# Reading a minibinder's interface with a RelE/ParE toxin

The starting design is a helical minibinder of 82 residues that rests mainly through helices 1 and 4 on its target, a bacterial RelE/ParE family toxin from a type II toxin-antitoxin system.

Target: MAEVSIRFHPLAAEEAEAARSWYFQRNASLSDAFLQELDVAVRNIAEGPERWPSFHSRFRRYLLRRFPFSVVYRSKGAVIEVLAVAHHRRKPGYWRDR

Starting binder: DPEVEAEFFEKILGMSKNEMKDFAKKVKEELKNNPKYKKYYKKFKKAIKKGDKDKMFKVFNELLPLWDDPELAKLMLKVAKQ

Predicted starting complex, target first:
């Protein structure tokens, strides 16, 4: 069985941390709920990276259920690159040059 | 007020499906005649119709960055006290 590895682009990691911090400033439990959904998203992507909708040709997008964020990623063999943890109000495709 | 805000979010996180539906309906009605928030009114209406607690919470989370608007902040606190 091929194991899939997940790698975050540094700017995607910054986006995840920024979101965590923003929610934490409102309520710690809200921040925990966001992180839990992000963790579930990463696991679901790793389990079946081709399961989720194509997005801008070579990318795929996993939508969080309760938060207006998407995990934008692409597959390169056994490696999955998370390019963005993108708030839905951000300009579509801003992460393309990452 | 950060303490009031934090208590409010804790309450929302603990809501049952029926409680969330009642809350979402109250927010929706407060947005009904405000053109500034028309798209959120439509999103709440759709989520309530589907009875999807997670979608209602998601729409609420879409509003959160707009709480810098004092009008919206007053509206949300008003609904929280009902």
């Amino acid at each position: 069985m091929a194991e899939v590895s997940i790698r975050f682009h540094p700017l995607a990691a910054e986006e995840a941390e920024a979101a965590r911090s923003w929610y934490f400033q409102r309520n710690a439990s809200l921040s925990d709920a966001f992180l839990q959904e992000l963790d579930v998203a990463v696991r679901n992507i790793a389990e079946g990276p081709e399961r989720w909708p194509s997005f801008h040709s070579r990318f795929r997008r996993y939508l969080l259920r309760r938060f207006p964020f998407s995990v934008v990623y692409r597959s390169k063999g056994a490696v999955i690159e998370v390019l963005a943890v993108a708030h839905h109000r951000r300009k579509p495709g801003y992460w393309r040059d990452r | 007020d950060p303490e009031v805000e934090a208590e409010f979010f804790e309450k929302i996180l603990g809501m049952s499906k029926n409680e969330m539906k009642d809350f979402a309906k109250k927010v929706k009605e407060e947005l009904k005649n405000n053109p500034k928030y028309k798209k959120y009114y439509k999103k709440f209406k759709k989520a309530i119709k589907k009875g999807d607690k997670d979608k209602m919470f998601k729409v609420f989370n879409e509003l959160l960055p707009l709480w810098d608007d004092p009008e919206l902040a007053k509206l949300m606190l008003k609904v929280a006290k009902q």

Binder helix 1 lies beside target R26, N27, S29 and L30, while helix 4 runs along the target loop from R65 to P68 and reaches target W22. All structures and changes in binding described here are computed, and none has been checked by experiment. Each trial edits the binder, starting from the running best.

## The two contact helices

Q: Binder A6 makes a backbone hydrogen bond to target N27, D54 forms a salt bridge with target R65, and E62 touches target P68. What does A6->Q + D54->W + E62->I do?

A: It underperforms badly in silico, with no reliable placement on the target. Losing the salt bridge may contribute, but the edits cannot be judged separately.

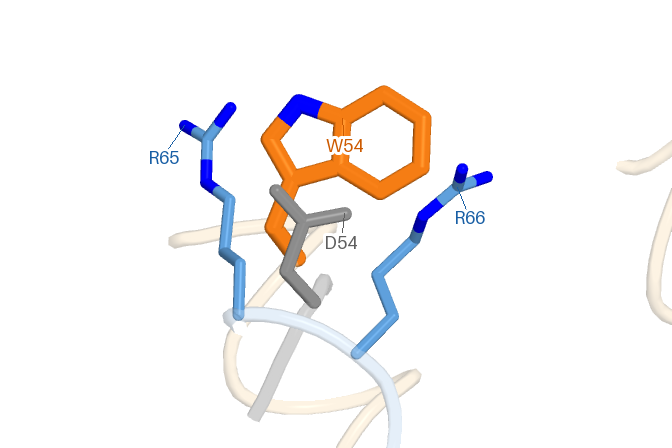
D54->W beside target R65 and R66, with the old side chain gray, the new one orange and target residues blue. Each close-up shows one of several predicted models, with close polar atoms joined by dashes; only those that persist from model to model count as bonds in the text.

Q: Binder L13 lies against target S29 and L30, and F57 against target L30 and R66. With A6 changed again, how does A6->R + L13->F + F57->M fare?

A: The set is expected to hurt greatly, and its pose is uncertain. Reshaping both side chains that meet target L30 may spoil a hydrophobic fit.

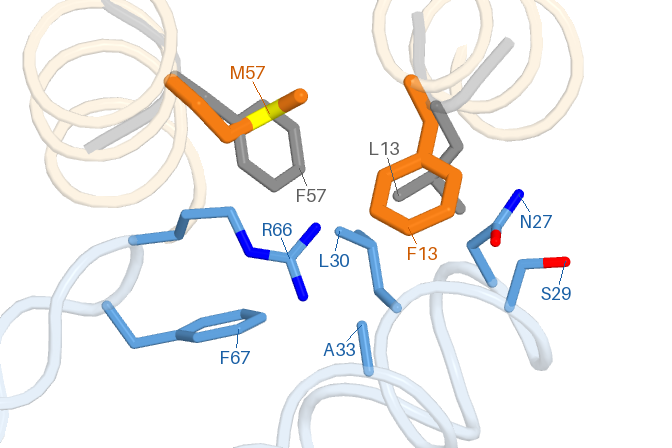
L13->F + F57->M among target N27, S29, L30, A33, R66 and F67.

Q: Binder Y40, on helix 3, hydrogen-bonds to target R89. What if it changes along with F57 and E62, which touch the target loop, in Y40->D + F57->T + E62->M?

A: This also underperforms by a wide margin in silico, leaving no dependable contacts to read. One possibility is that threonine is too small to replace the ring.

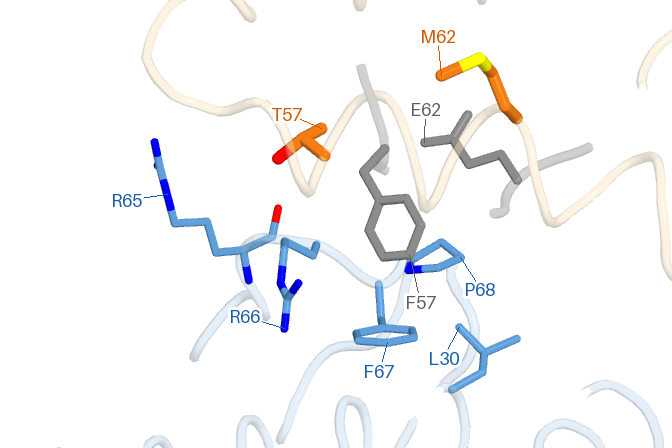
F57->T + E62->M overlaid on the earlier pose, with target L30, R65, R66, F67 and P68.

Q: Binder K58 hydrogen-bonds to the backbone of target L64 and leans on target R66 and F67. What follows from K58->Y?

A: It outperforms the start in silico and becomes the running best. Tyrosine gives up the backbone bond, keeps the packing, and reaches target P68 and H88, hydrogen-bonding to the latter. A ring with a polar tip plausibly suits this mixed surface. Elsewhere, binder F9 leaves target R26.

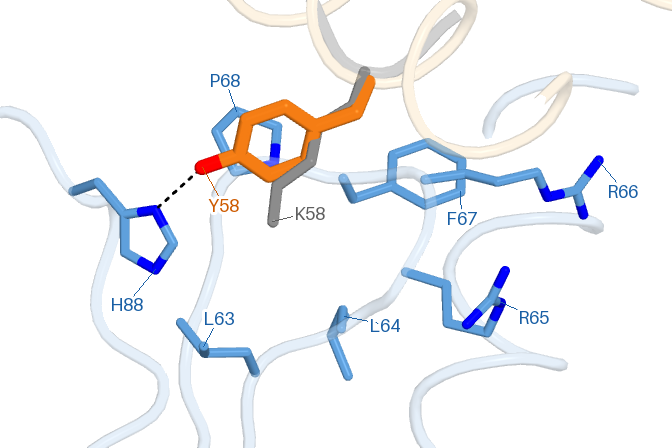
K58->Y with target L63, L64, R65, R66, F67, P68 and H88.

## Helix 1, helix 4 and their surroundings

Q: Binder F9 now rests on target L30. How does F9->E turn out?

A: It is expected to hurt severely, and no trustworthy pose emerges. Putting a charge against leucine probably sacrifices important hydrophobic packing.

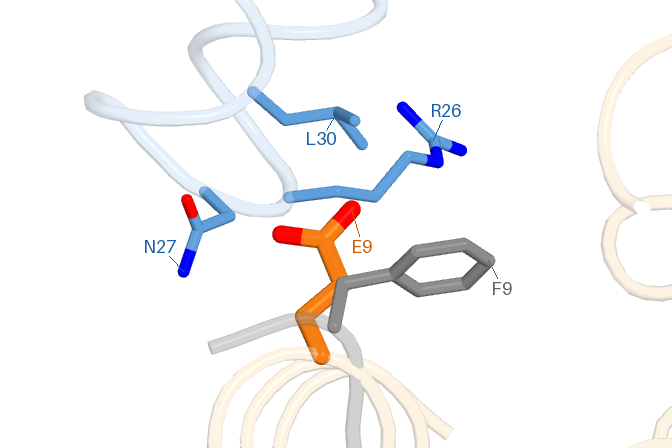
F9->E overlaid on the earlier pose, with target R26, N27 and L30.

Q: Binder K74, on helix 5, has no lasting contact with the target. What does K74->E do?

A: The charge reversal underperforms in silico and leaves the binder's placement uncertain. Direct contacts do not explain this.

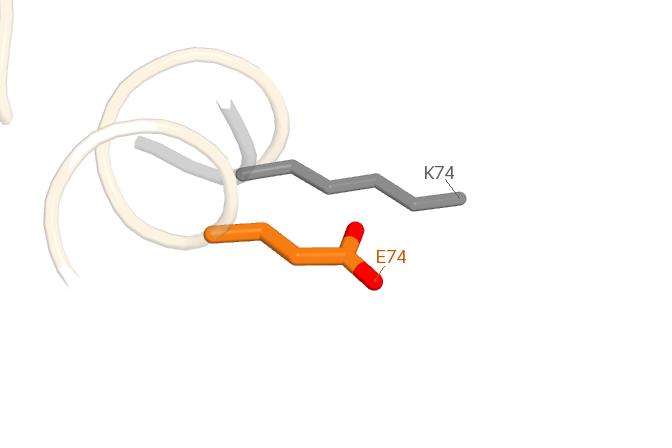
K74->E, with no target residue near enough to draw.

Q: Binder E5 forms a salt bridge with target R26, E10 hydrogen-bonds to target N27, and L66 grazes target R89. What about E5->W + E10->N + L66->M?

A: Together they are expected to hurt a great deal, and the model settles on no clear pose. Removing two acids that make polar contacts is a possible cause.

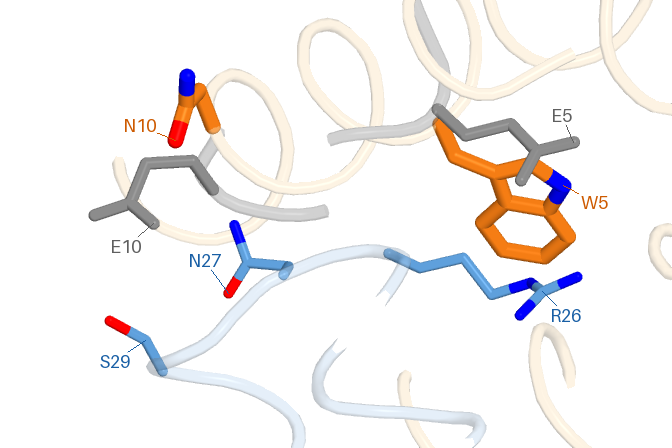
E5->W + E10->N overlaid on the earlier pose, with target R26, N27 and S29.

Q: Binder N61 hydrogen-bonds to the backbone of target R66 and touches target F67, while binder V4 and L72 have no regular target partner. How does V4->L + N61->T + L72->F compare?

A: The combination is expected to help, and all three edits join the running best. T61 keeps both interactions, while binder E62 stops packing against target P68. Threonine's hydroxyl and methyl may suit a backbone flanked by a ring, though either other edit could be responsible.

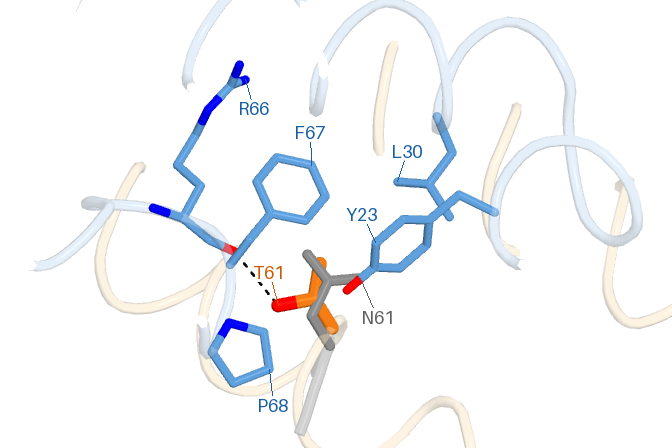
N61->T with target Y23, L30, R66, F67 and P68.

Q: Binder F9 touches target N27 and L30, E10 hydrogen-bonds to target N27 and S29, and binder K74 still lacks a steady partner. What comes of F9->E + E10->D + K74->E?

A: In silico it underperforms heavily, without a credible pose. That agrees with the separate trials of F9->E and K74->E, so it says little about E10->D.

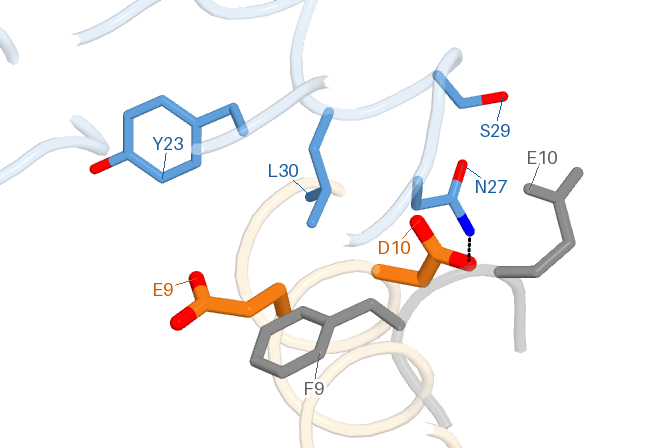
F9->E + E10->D near target Y23, N27, S29 and L30.

## Around target W22

Q: Binder P65 sits against target W22. What happens with P65->V?

A: Valine is expected to hurt. It still meets target W22, and binder E62 regains target P68, so the contacts offer no clear cause. Proline may shape this part of helix 4 favorably.

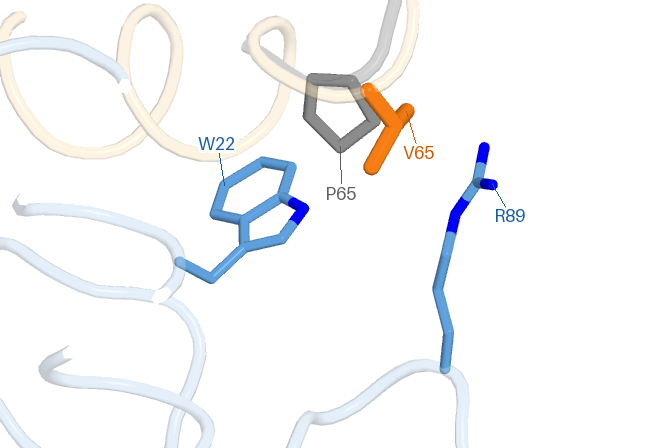
P65->V beside target W22 and R89.

Q: Binder F57 covers target L30, R66 and F67, binder E62 brushes target P68 and R89, and binder P65 meets target W22. How does F57->L + E62->L + P65->K fare?

A: It greatly underperforms the running best in silico and cannot be placed reliably. A smaller side chain at 57 or the loss of proline could each contribute.

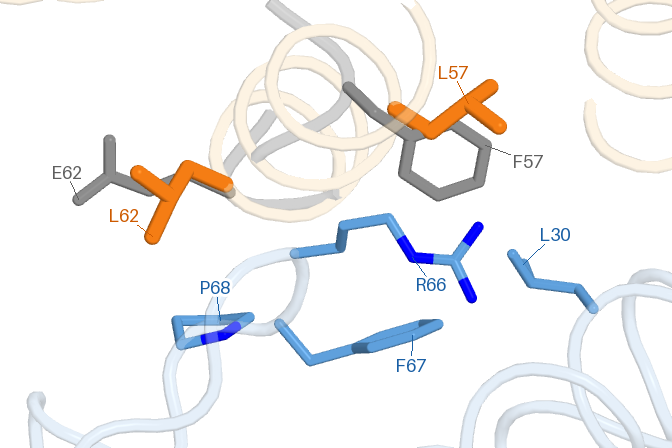
F57->L + E62->L overlaid on the earlier pose, with target L30, R66, F67 and P68.

Q: Binder E5 pairs with target R26, E10 bonds to target N27 and S29, and binder L64 nestles against target W22 and Y23. What does E5->H + E10->Y + L64->Q do?

A: These edits are expected to hurt sharply, and the pose is unresolved. The cost may come from losing the acids, from placing an amide against aromatic rings, or both.

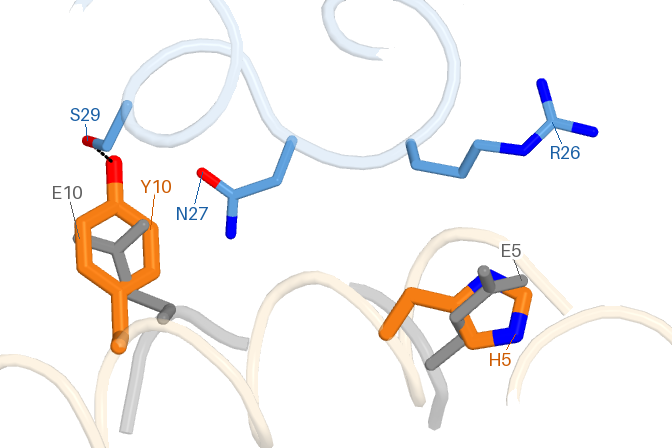
E5->H + E10->Y near target R26, N27 and S29.

Q: What if only binder L64, against target W22 and Y23, changes, as L64->F?

A: The variant underperforms in silico. Phenylalanine keeps target W22 but trades target Y23 for L30. Binder F57 loses target L30, while binder F9 gains target R26. The larger ring may crowd F57 away from its partner.

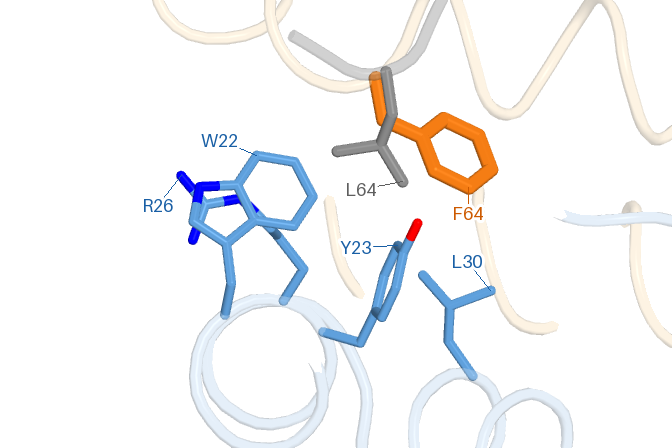
Binder L64->F with target W22, Y23, R26 and L30.

## The target loop and sites away from it

Q: Binder Y58 lies on target R66, F67 and P68 and hydrogen-bonds to target H88. How does Y58->R compare?

A: It comes out about level in silico, so tyrosine stays. Arginine bonds to the backbone of target L64 and lies along target R65, R66 and F67. Binder E62 regains target P68, but binder Y40 loses target R89 and binder F57 loses target F67. These gains and losses may cancel.

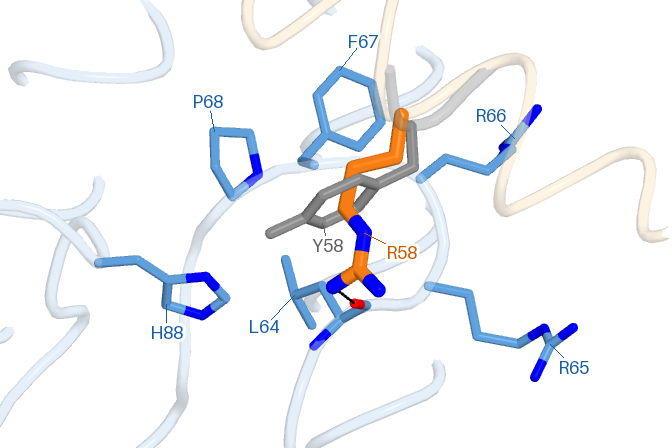
Y58->R with target L64, R65, R66, F67, P68 and H88.

Q: Starting from the same tyrosine and its bond to target H88, what does Y58->W do?

A: Tryptophan is expected to hurt. It touches target R65 through P68 and H88 but makes no hydrogen bond. This site may reward broad packing combined with a hydrogen bond: tyrosine and arginine offer both, whereas lysine bonded but covered less of the loop.

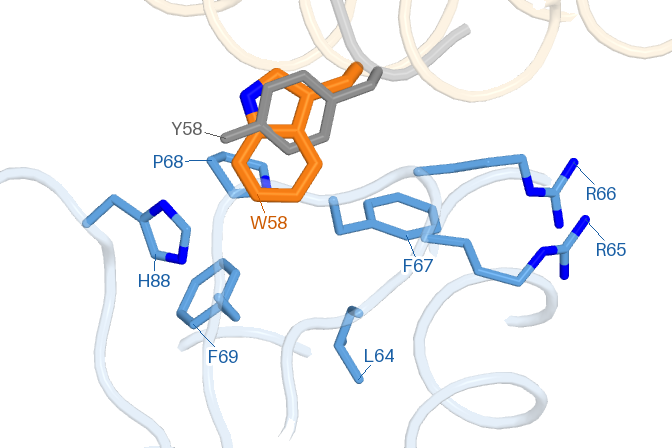
Y58->W with target L64, R65, R66, F67, P68, F69 and H88.

Q: Binder P2, on helix 1, and F23 and K28, on helix 2, make no persistent target contact. What follows from P2->K + F23->L + K28->A?

A: It outperforms the running best in silico, and all three edits are kept. None of the new residues engages the target steadily, while binder L13 loses target L30 and binder F57 loses target F67. The contacts do not account for the gain, which might arise within the binder's own fold.

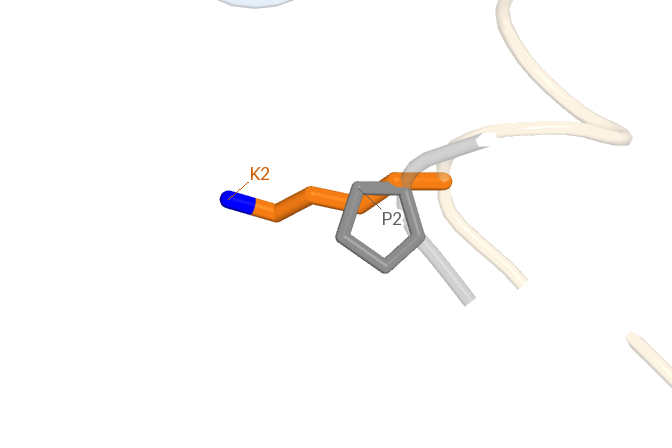
P2->K, with no target residue close enough to show.

## The whole interface

The overall best design carries P2->K + V4->L + F23->L + K28->A + K58->Y + N61->T + L72->F. It far outperforms the start in silico, and its interface is predicted with confidence.

Final binder: DKELEAEFFEKILGMSKNEMKDLAKKVAEELKNNPKYKKYYKKFKKAIKKGDKDKMFYVFTELLPLWDDPEFAKLMLKVAKQ

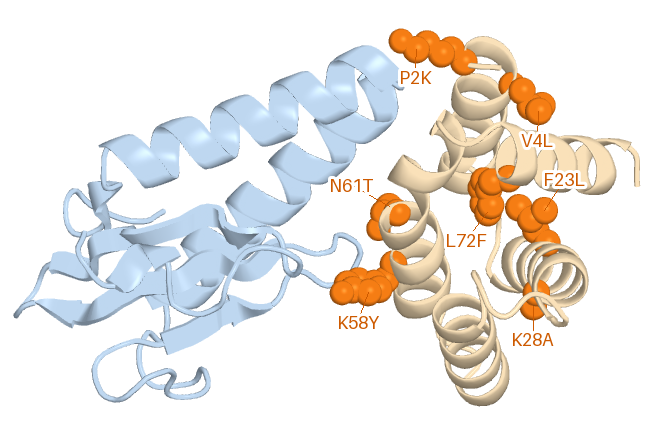
The final complex, with the target pale blue, the binder pale orange and side chains that differ from the start as orange spheres.

On binder helix 1, the predictions favor hydrophobic F9 against target L30, flanked by acids: E5 for target R26, and E10 for target N27 and S29. On helix 4, they favor acidic D54 beside target R65, aromatic F57 over target L30 and R66, and a compact hydrogen-bonding residue such as T61 at the backbone of target R66. Apart from F9, these preferences rest on grouped edits and are tentative.

Single edits give clearer guidance for the rest. Binder position 58 does best in the models with tyrosine, or about equally with arginine, each packing broadly and making a hydrogen bond. Near target W22, the predictions prefer binder L64 to phenylalanine and P65 to valine. They also argue against tryptophan at binder position 58 and glutamate at 9 or 74, even though 74 has no steady contact with the target.